Mutating a minibinder against a Gimesia carboxylesterase type B domain-containing protein

Target sequence: MKLATLTTQQKRLLESFSEADGVVKFFIFDCKENSFDSENHRKAVILAFRELQRQYDDDEERFSKEEGIPISDDFMITIDEDAANCLIPAQISWNDFLGTRYNFERNGLIVRGNSDLWNEFFYYTDPVKRRNIIPAEGIDDGIGTGFAYAFSSPPWGGVDLSAEELGILFDQFLKFIICGSTNSIIYEWPTNWSNYLDTEVEWWGSFLWSLSNSDSNQIVVIAASTTG

Starting binder sequence: MNKAEIDAKLVELNDRLEDLKIQKGRGNLDKSEADEAIAFAEEIKDEAKASDLSSRQAFIILRKIKSIKKKIKKLRQ

Predicted complex (target, then binder):
């Protein structure tokens, strides 16, 4: 299996999310047919962390040059492959993957408003005629679960998008990056084997998923932490 | 200073950033509070450089501080 060649649309979506200070990382792998068991998902997770390590080393080189700070002797992101080969994933549903910040009746995000008057406000729907902020009751103001929370409520100042822009971007990620459904094979992975996942600081969370569909020859690895 | 103490200051800096974002959305951003938050970010940066953090930890923290400062400066405009 190898990193997929991204389409122009996929590249633009990933760039838009990064420019808006999103912290979730996405890695798409092309796989051979009949290759969606937990062992191939594990291989994709390991390969994703090797790519993450490469990306962080490139970031350090660029940051060191710009800021005049010495380059570290070690990799920024550590990979304990022996520990990774012993990880026990949990298979989860599409609903558990999306989590508590996704409204399944409206098929959209639940996001916090950006002012005191709307601090509980949660997301809009497309088409354009439903751009109004819709109050939601019973939402925990600090704690969410799943991909919708990790995507929409990152640490360090949040995503630099309006609630409407964020909802549109999320739907495009589900369609063009995740390509997931209720029929997807989804694993949730332990987070205590790499310094990227920062399991020692749990004020926001650490997230690692892998997802595959029978309709494609791809596995998507999704990782997020306060590391950013 | 250790990593836990620096992380606590980063959480405080994050809270200040969130307050400034709320002010900006209301049209009443206090520029002196923004300048104080930038100064606080610089203080954290200096403490991280002088601390017993590993080079890896320091890089990650300094990158976060640079990003937060950029956001505050953009809000202040």
């Amino acid at each position: 299996m190898k990193l997929a060649t991204l389409t122009t649309q996929q590249k633009r979506l990933l760039e838009s999310f990064s420019e808006a200070d999103g912290v979730v990382k996405f890695f798409i792998f092309d796989c051979k047919e009949n290759s969606f068991d937990s062992e191939n998902h594990r291989k994709a997770v390991i390969l994703a962390f090797r790519e993450l390590q490469r990306q962080y080393d490139d970031d350090e080189e660029r940051f060191s040059k710009e800021e005049g700070i010495p380059i570290s002797d070690d990799f920024m992101i550590t990979i304990d492959e022996d520990a990774a080969n012993c990880l026990i994933p949990a298979q989860i549903s599409w609903n558990d993957f999306l989590g508590t910040r996704y409204n399944f009746e409206r098929n959209g995000l639940i996001v916090r408003g950006n002012s005191d008057l709307w601090n509980e406000f949660f997301y809009y729907t497309d088409p354009v005629k439903r751009r109004n902020i819709i109050p939601a009751e019973g939402i925990d103001d600090g704690i969410g679960t799943g991909f919708a929370y990790a995507f929409s409520s990152p640490p360090w100042g949040g995503v630099d998008l309006s609630a409407e822009e964020l909802g549109i971007l999320f739907d495009q990620f589900l369609k063009f990056i995740i390509c997931g459904s209720t029929n997807s094979i989804i694993y949730e992975w332990p987070t205590n084997w790499s310094n990227y996942l920062d399991t020692e600081v749990e004020w926001w969370g650490s997230f690692l998923w892998s997802l595959s569909n029978s309709d494609s020859n791809q596995i998507v690895v999704i990782a997020a932490s306060t590391t950013g | 200073m250790n990593k836990a103490e620096i992380d606590a200051k980063l959480v405080e800096l994050n809270d200040r950033l969130e307050d400034l974002k709320i002010q900006k959305g209301r049209g009443n951003l206090d520029k002196s509070e923004a300048d104080e938050a930038i100064a606080f970010a610089e203080e954290i940066k200096d403490e991280a450089k002088a601390s017993d953090l590993s080079s890896r930890q320091a890089f990650i923290i300094l990158r976060k501080i640079k990003s937060i400062k950029k956001k505050i400066k953009k809000l202040r405009q």

Every structure described here, and every gain, loss or absence of change, is a computational estimate rather than a measurement.

The starting binder serves as the reference, and the first mutant combines Ser55→Glu and Lys71→Tyr in its third helix. Ser55 rests on target Ser72, while Lys71 forms a salt bridge with target Asp21 and a hydrogen bond to the Trp156 backbone. The predicted effect is strongly negative. No reliable pose emerges, but removing a positive charge and adding a negative one probably suits this acidic surface poorly.

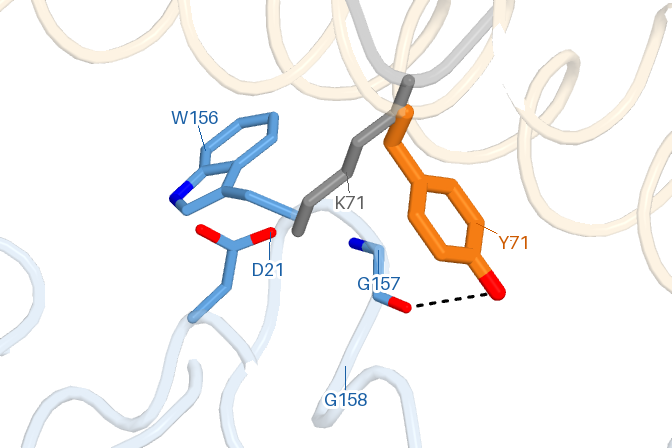
Lys71→Tyr near target Asp21, Trp156 and Gly157, with the old side chain in gray, the new one in orange and target residues in blue. In every panel, a dashed line is a polar contact in that particular model; the text counts only contacts that most of the models share.

Glu18→Thr changes a first-helix residue that grazes target Gly157 and Gly158, and Leu53→Ile a loop residue with no lasting target contact. This mutant is predicted to bind better and becomes the reference. Neither new side chain holds a contact, though binder Arg56 now reaches target Thr78. Shedding a negative charge may help, but the contacts do not explain the gain.

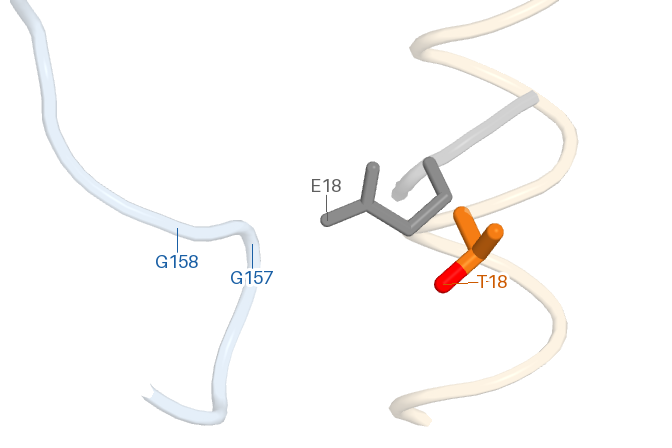
Glu18→Thr beside target Gly157 and Gly158.

Lys64→Glu and Lys74→Glu reverse two charges in the third helix. Lys64 lies against target Trp156 and Thr227, and Lys74 pairs with target Asp160. The pair is predicted to be deleterious. Glu64 keeps only Trp156 and Glu74 has no partner, so the lost salt bridge and added negative charge are likely causes.

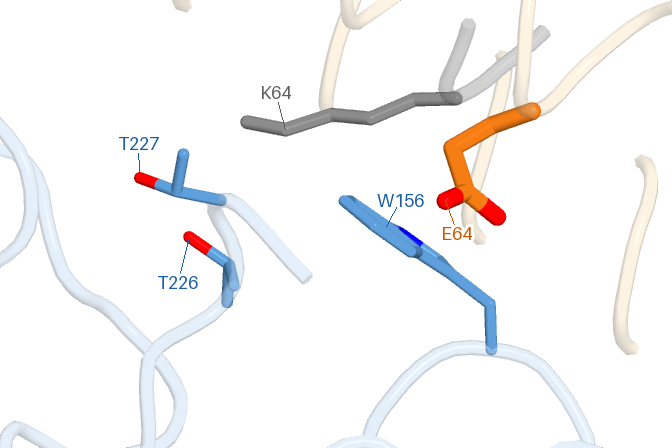
Lys64→Glu with target Trp156, Thr226 and Thr227.

Next come Arg63→Ser and Lys71→Gln. Arg63 hydrogen-bonds to target Tyr56 and packs against it and Phe63; Lys71 touches target Asp21 and Trp156. The mutant is predicted to bind much worse. The binder shifts, Ser63 loses touch with the target, and Gln71 retains only the bond to the Trp156 backbone. That bond alone apparently cannot stand in for two long, positive side chains.

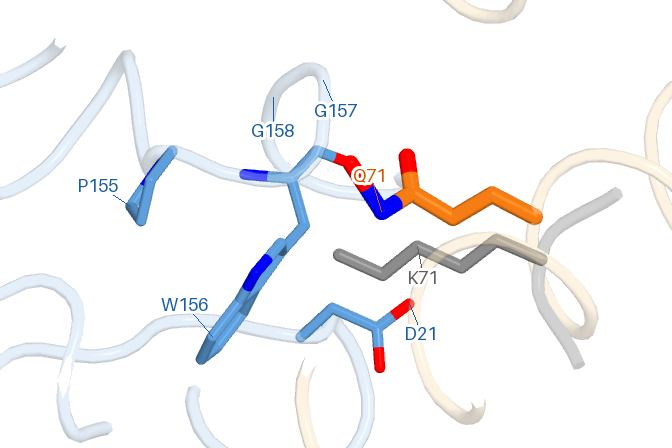
Lys71→Gln with target Asp21 and the Pro155 to Gly158 loop.

Leu10→Tyr and Arg26→Lys both fall in the first helix, where Leu10 brushes target Trp156 and Arg26 has no persistent partner in the reference. Here the predicted effect is negative. Lys26 stays free and Tyr10 packs against Trp156, but the binder moves, and its Val11 and Asn14 lose target Trp203. The larger ring may dislodge the helix.

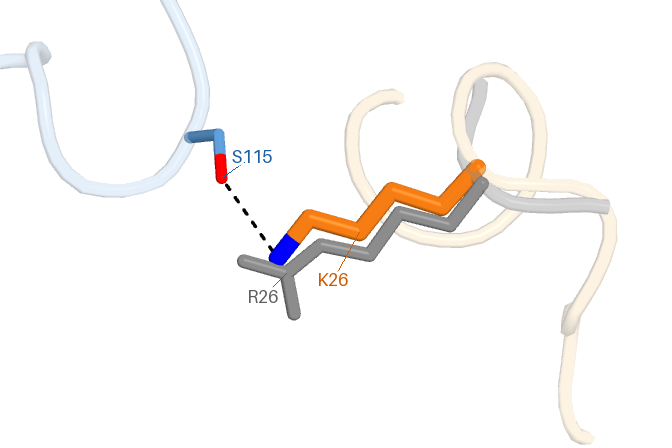
Arg26→Lys near target Ser115, with the old binder superposed on the new pose.

Phe59→Asn is paired with Ile60→Val in the third helix. Phe59 sits among target Glu60, Phe63, Ile69 and Met76, whereas Ile60 only skims Met76, Ile77, Asn195 and Thr227. The change is predicted to be neutral, and the reference stays. In a shifted pose, Asn59 hydrogen-bonds to target Glu60 and Ser64 while still touching Phe63, and Val60 meets Trp156 and Thr227. These contacts plausibly offset the lost aromatic packing.

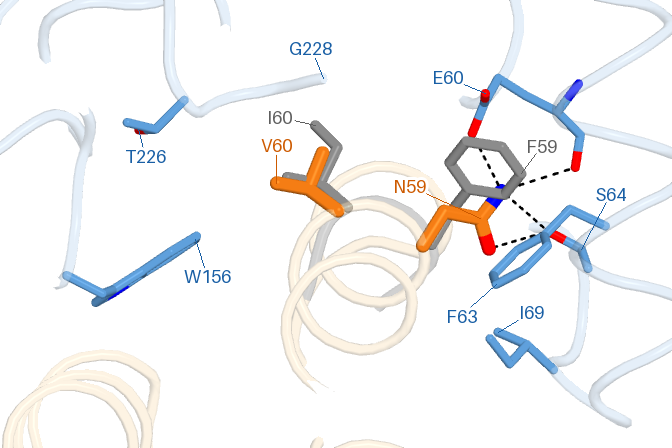
Phe59→Asn and Ile60→Val with target Glu60, Phe63, Ser64 and Trp156, the old binder overlaid on the new pose.

In the Lys21→Glu, Arg26→Tyr mutant, only Lys21 had a steady contact beforehand, lying on target Gly157 and bonding to its backbone. Binding is predicted to be far worse. Both new residues make only glancing contacts, and binder Asn14 loses its bond to target Trp156. Glutamate cannot donate a hydrogen bond to a backbone carbonyl as lysine can, which may loosen the first helix.

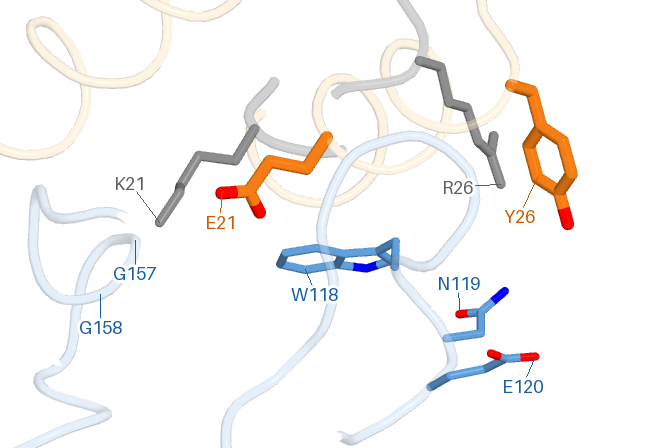
Lys21→Glu and Arg26→Tyr near target Trp118, Glu120, Gly157 and Gly158.

Leu17→Phe alters a residue lying on target Trp156 and Gly157, and Arg56→His one lying on target Met76 and Thr78. The mutant is predicted to bind worse. Phe17 keeps only Gly157, while His56 trades Thr78 for Ser72 and Asp74. Rigid rings may fit these spots less well than flexible chains.

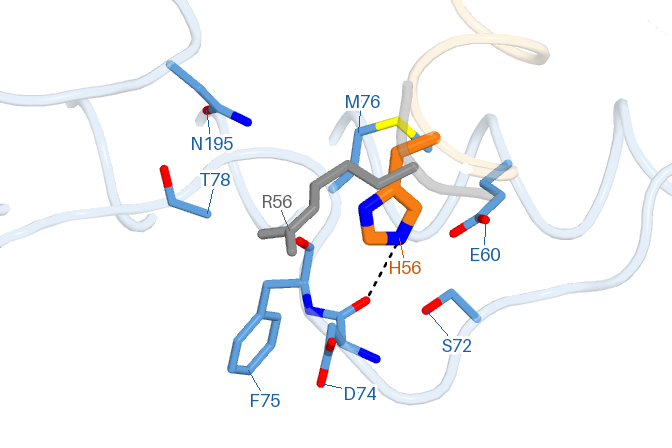
Arg56→His with target Ser72, Asp74, Met76 and Thr78.

Ser51→Gly changes a loop residue that does not engage the target, and Ser55→Thr one that lightly touches target Ile69, Pro70 and Ser72. The predicted effect is strongly positive, and this mutant becomes the reference, retaining Thr18 and Ile53. Thr55 packs on target Pro70, and binder Lys21 gains a bond to the target's Val159 backbone. The extra methyl group may fill a small gap, or Gly51, which makes no contact, may ease the turn before the helix; their shares cannot be separated.

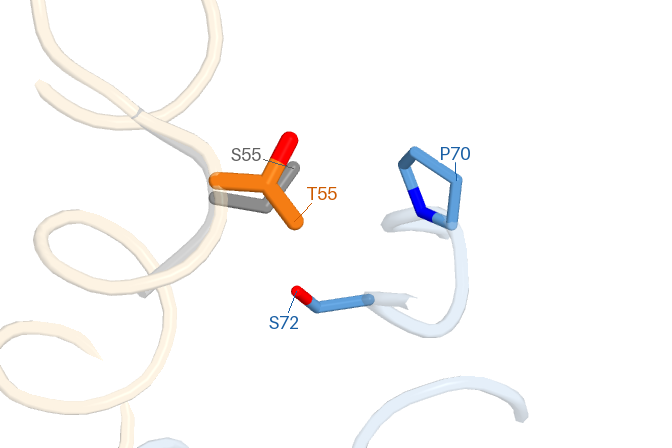
Ser55→Thr beside target Pro70 and Ser72.

Asn14→Leu and Gly25→Thr return to the first helix. Asn14 bonds to the backbone of target Trp156 and packs on Trp156 and Trp203, while Gly25 just grazes target Ser115. Together they are predicted to be highly deleterious. Thr25 gains a hydrogen bond to Ser115, but Leu14 keeps only the Trp156 packing, and binder Val11 and Leu17 lose their contacts. The asparagine's hydrogen bond probably helps position the helix.

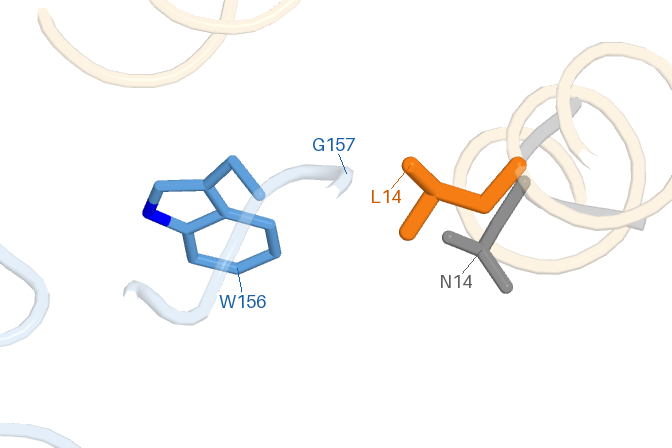
Asn14→Leu with target Trp156 and Gly157, the old binder superposed on the new pose.

Lys3→Tyr replaces the first-helix partner of target Asp198, and Ile60→Glu a residue loosely facing target Met76, Ile77, Asn195 and Thr227. This mutant is predicted to bind much worse. The salt bridge disappears and Glu60 only brushes Thr227. Whereas the earlier valine kept position 60 nonpolar, glutamate may leave an unpaired charge in the interface.

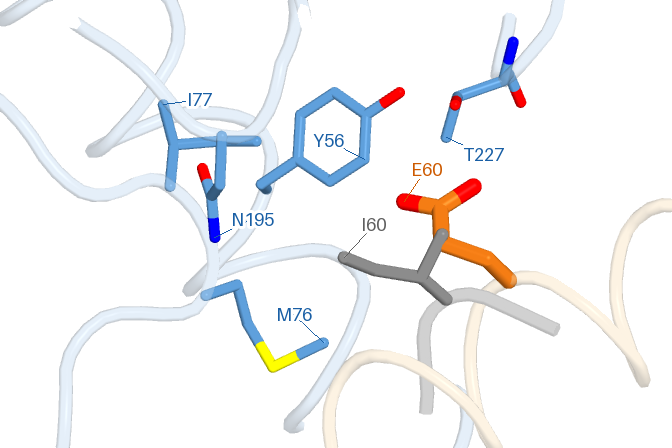
Ile60→Glu among target Tyr56, Met76, Ile77, Asn195 and Thr227.

Leu17→Ile and Lys74→Tyr change the residues that contact target Trp156 and Gly157, and target Asp160, respectively. A large negative effect is predicted. With no trustworthy pose, the contacts offer no explanation, though tyrosine cannot form the salt bridge and isoleucine's branching may fit the loop poorly.

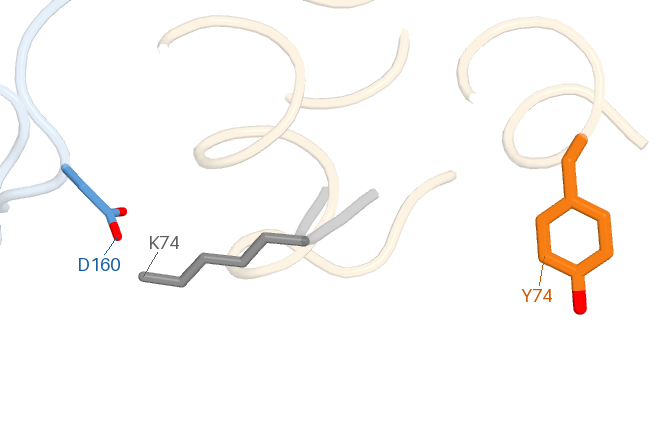
Lys74→Tyr near target Asp160, with the mutant laid onto the reference pose.

Arg26→Tyr appears again, now with Leu62→Glu. Arg26 skims target Ser115, and Leu62, in the third helix, packs against target Glu67 and Ile69. The combination is predicted to be strongly deleterious. The binder shifts, Tyr26 bonds to target Glu120, and Glu62 touches nothing consistently. Repulsion from target Glu67 is a plausible cause, especially as binder Lys45 also loses its salt bridge there.

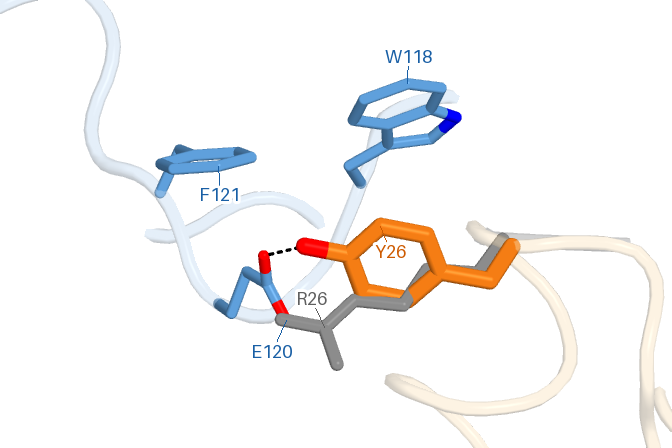
Arg26→Tyr with target Trp118, Glu120 and Phe121, the old binder overlaid on the new pose.

Leu10→Ala shortens a residue at the edge of target Trp156, and Lys71→Leu replaces one that touches target Asp21 and bonds to the Trp156 backbone. The mutant is predicted to bind far worse. In an altered pose, Ala10 touches Trp156 and Leu71 lies on target Gly157, Gly158 and Asp160, without the hydrogen bond. Tyrosine, glutamine and leucine at 71 all lack lysine's charge, which may be the common cause.

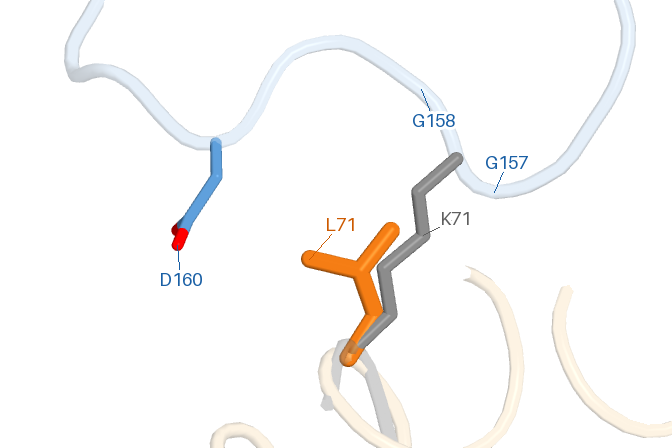
Lys71→Leu with target Gly157, Gly158 and Asp160, the old binder superposed on the new pose.

Lys45→Arg and Leu62→Lys converge on target Glu67, which forms a salt bridge with Lys45 of the second helix and, along with target Ile69, packs against Leu62. The predicted effect is sharply negative, and no dependable pose is found. Since both charges at 62 accompany large losses, the position probably needs nonpolar packing more than any particular charge.

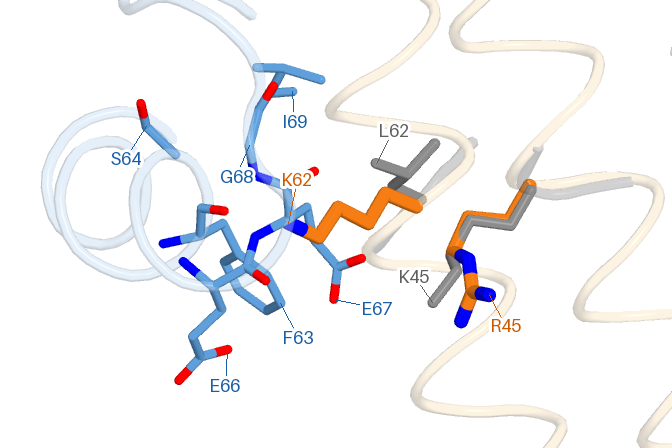
Leu62→Lys and Lys45→Arg near target Phe63, Glu66, Glu67 and Ile69, with the mutant laid onto the reference pose.

Phe59→Met and Arg63→Glu sit a helical turn apart. Phe59 contacts target Glu60, Phe63, Ile69 and Met76, and Arg63 lies on target Tyr56 and Phe63 while pairing with Asp59. Binding is predicted to be much worse. The pose changes, and Met59 keeps only Phe63. Binder Glu63 finds target Arg62 but also sits close to target Glu66. As with the earlier serine, losing arginine's reach and charge is the likely problem.

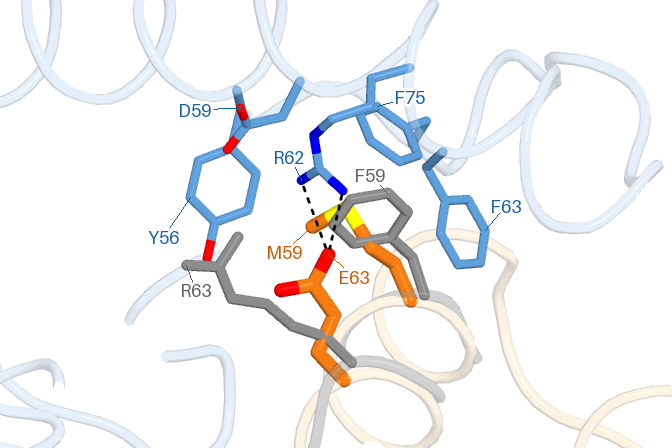
Phe59→Met and Arg63→Glu with target Tyr56, Asp59, Arg62 and Phe63, the old binder overlaid on the new pose.

Lys21→Glu is now combined with Lys45→Leu. Lys21 bonds to the backbone of target Gly157 and Val159, and Lys45 pairs with target Glu67. These mutations are predicted to be highly deleterious. The binder moves and neither new residue holds a contact, suggesting that polar anchors have been lost on two helices at once.

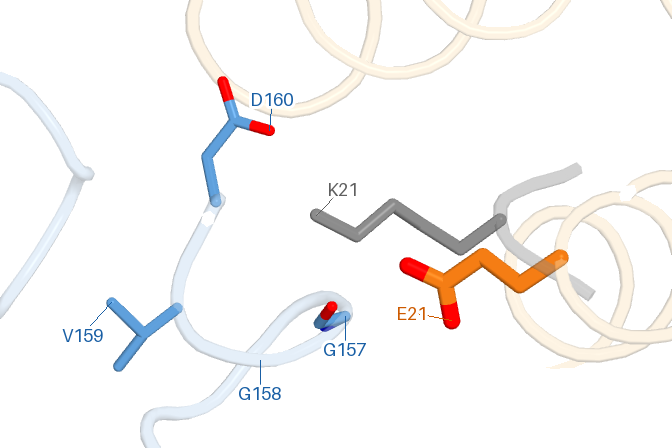
Lys21→Glu beside the target loop from Gly157 to Asp160.

Arg26→Tyr and Arg56→Tyr exchange two arginines for rings. Arg26 grazes target Ser115, while Arg56 pairs with target Asp74, bonds to the Phe75 backbone and packs on Met76 and Thr78. The predicted effect is strongly negative. Tyr26 reaches target Trp118 and Glu120, and Tyr56 of the binder touches Met76 and Asn195, but the salt bridge and backbone bond are gone. Like histidine before it, tyrosine seems unable to match arginine's spread of contacts.

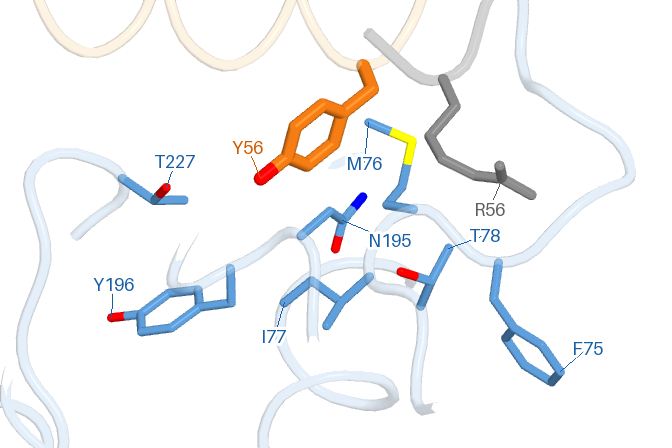
Arg56→Tyr with target Phe75, Met76, Thr78 and Asn195.

The best design is therefore the reference carrying Glu18→Thr, Ser51→Gly, Leu53→Ile and Ser55→Thr. It has a confidently modelled interface and is predicted to bind far better than the starting binder.

Final binder sequence: MNKAEIDAKLVELNDRLTDLKIQKGRGNLDKSEADEAIAFAEEIKDEAKAGDISTRQAFIILRKIKSIKKKIKKLRQ

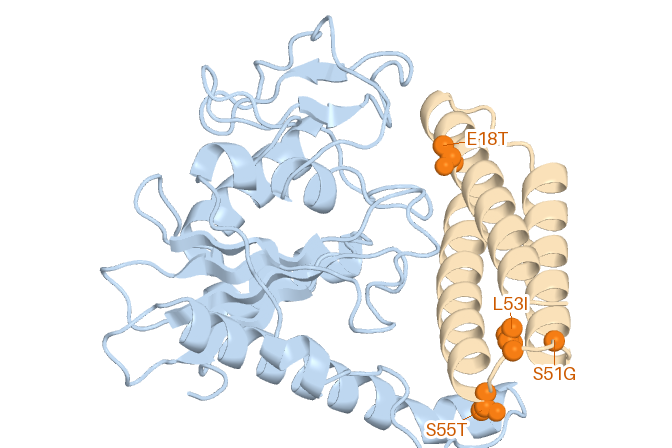
The final complex, with the target in pale blue, the binder in pale orange and the side chains that differ from the start as orange spheres.

The predictions favor a binder that meets this acidic target with long, positive side chains, although paired mutations leave each residue's share uncertain. Binder Lys3, Lys45, Arg56, Arg63 and Lys74 pair with target Asp198, Glu67, Asp74, Asp59 and Asp160, respectively. The target loop around Trp156 appears to want hydrogen-bond donors for its backbone, supplied by binder Asn14, Lys21 and Lys71, with Leu17 and Lys64 packing alongside. Near target Ile69 and Pro70, the models favor nonpolar leucine at binder position 62 and a small residue such as threonine at 55. Binder Phe59 covers target Phe63 and Met76, though asparagine is tolerated there when paired with Val60.

The predictions argue against new glutamates in the interface, either charge at position 62, and rings at 17 or 56. They also discourage trading the anchoring lysines, arginines or Asn14 for extra packing, and contacts added at the rim, through positions 25 and 26, never make up for the accompanying changes.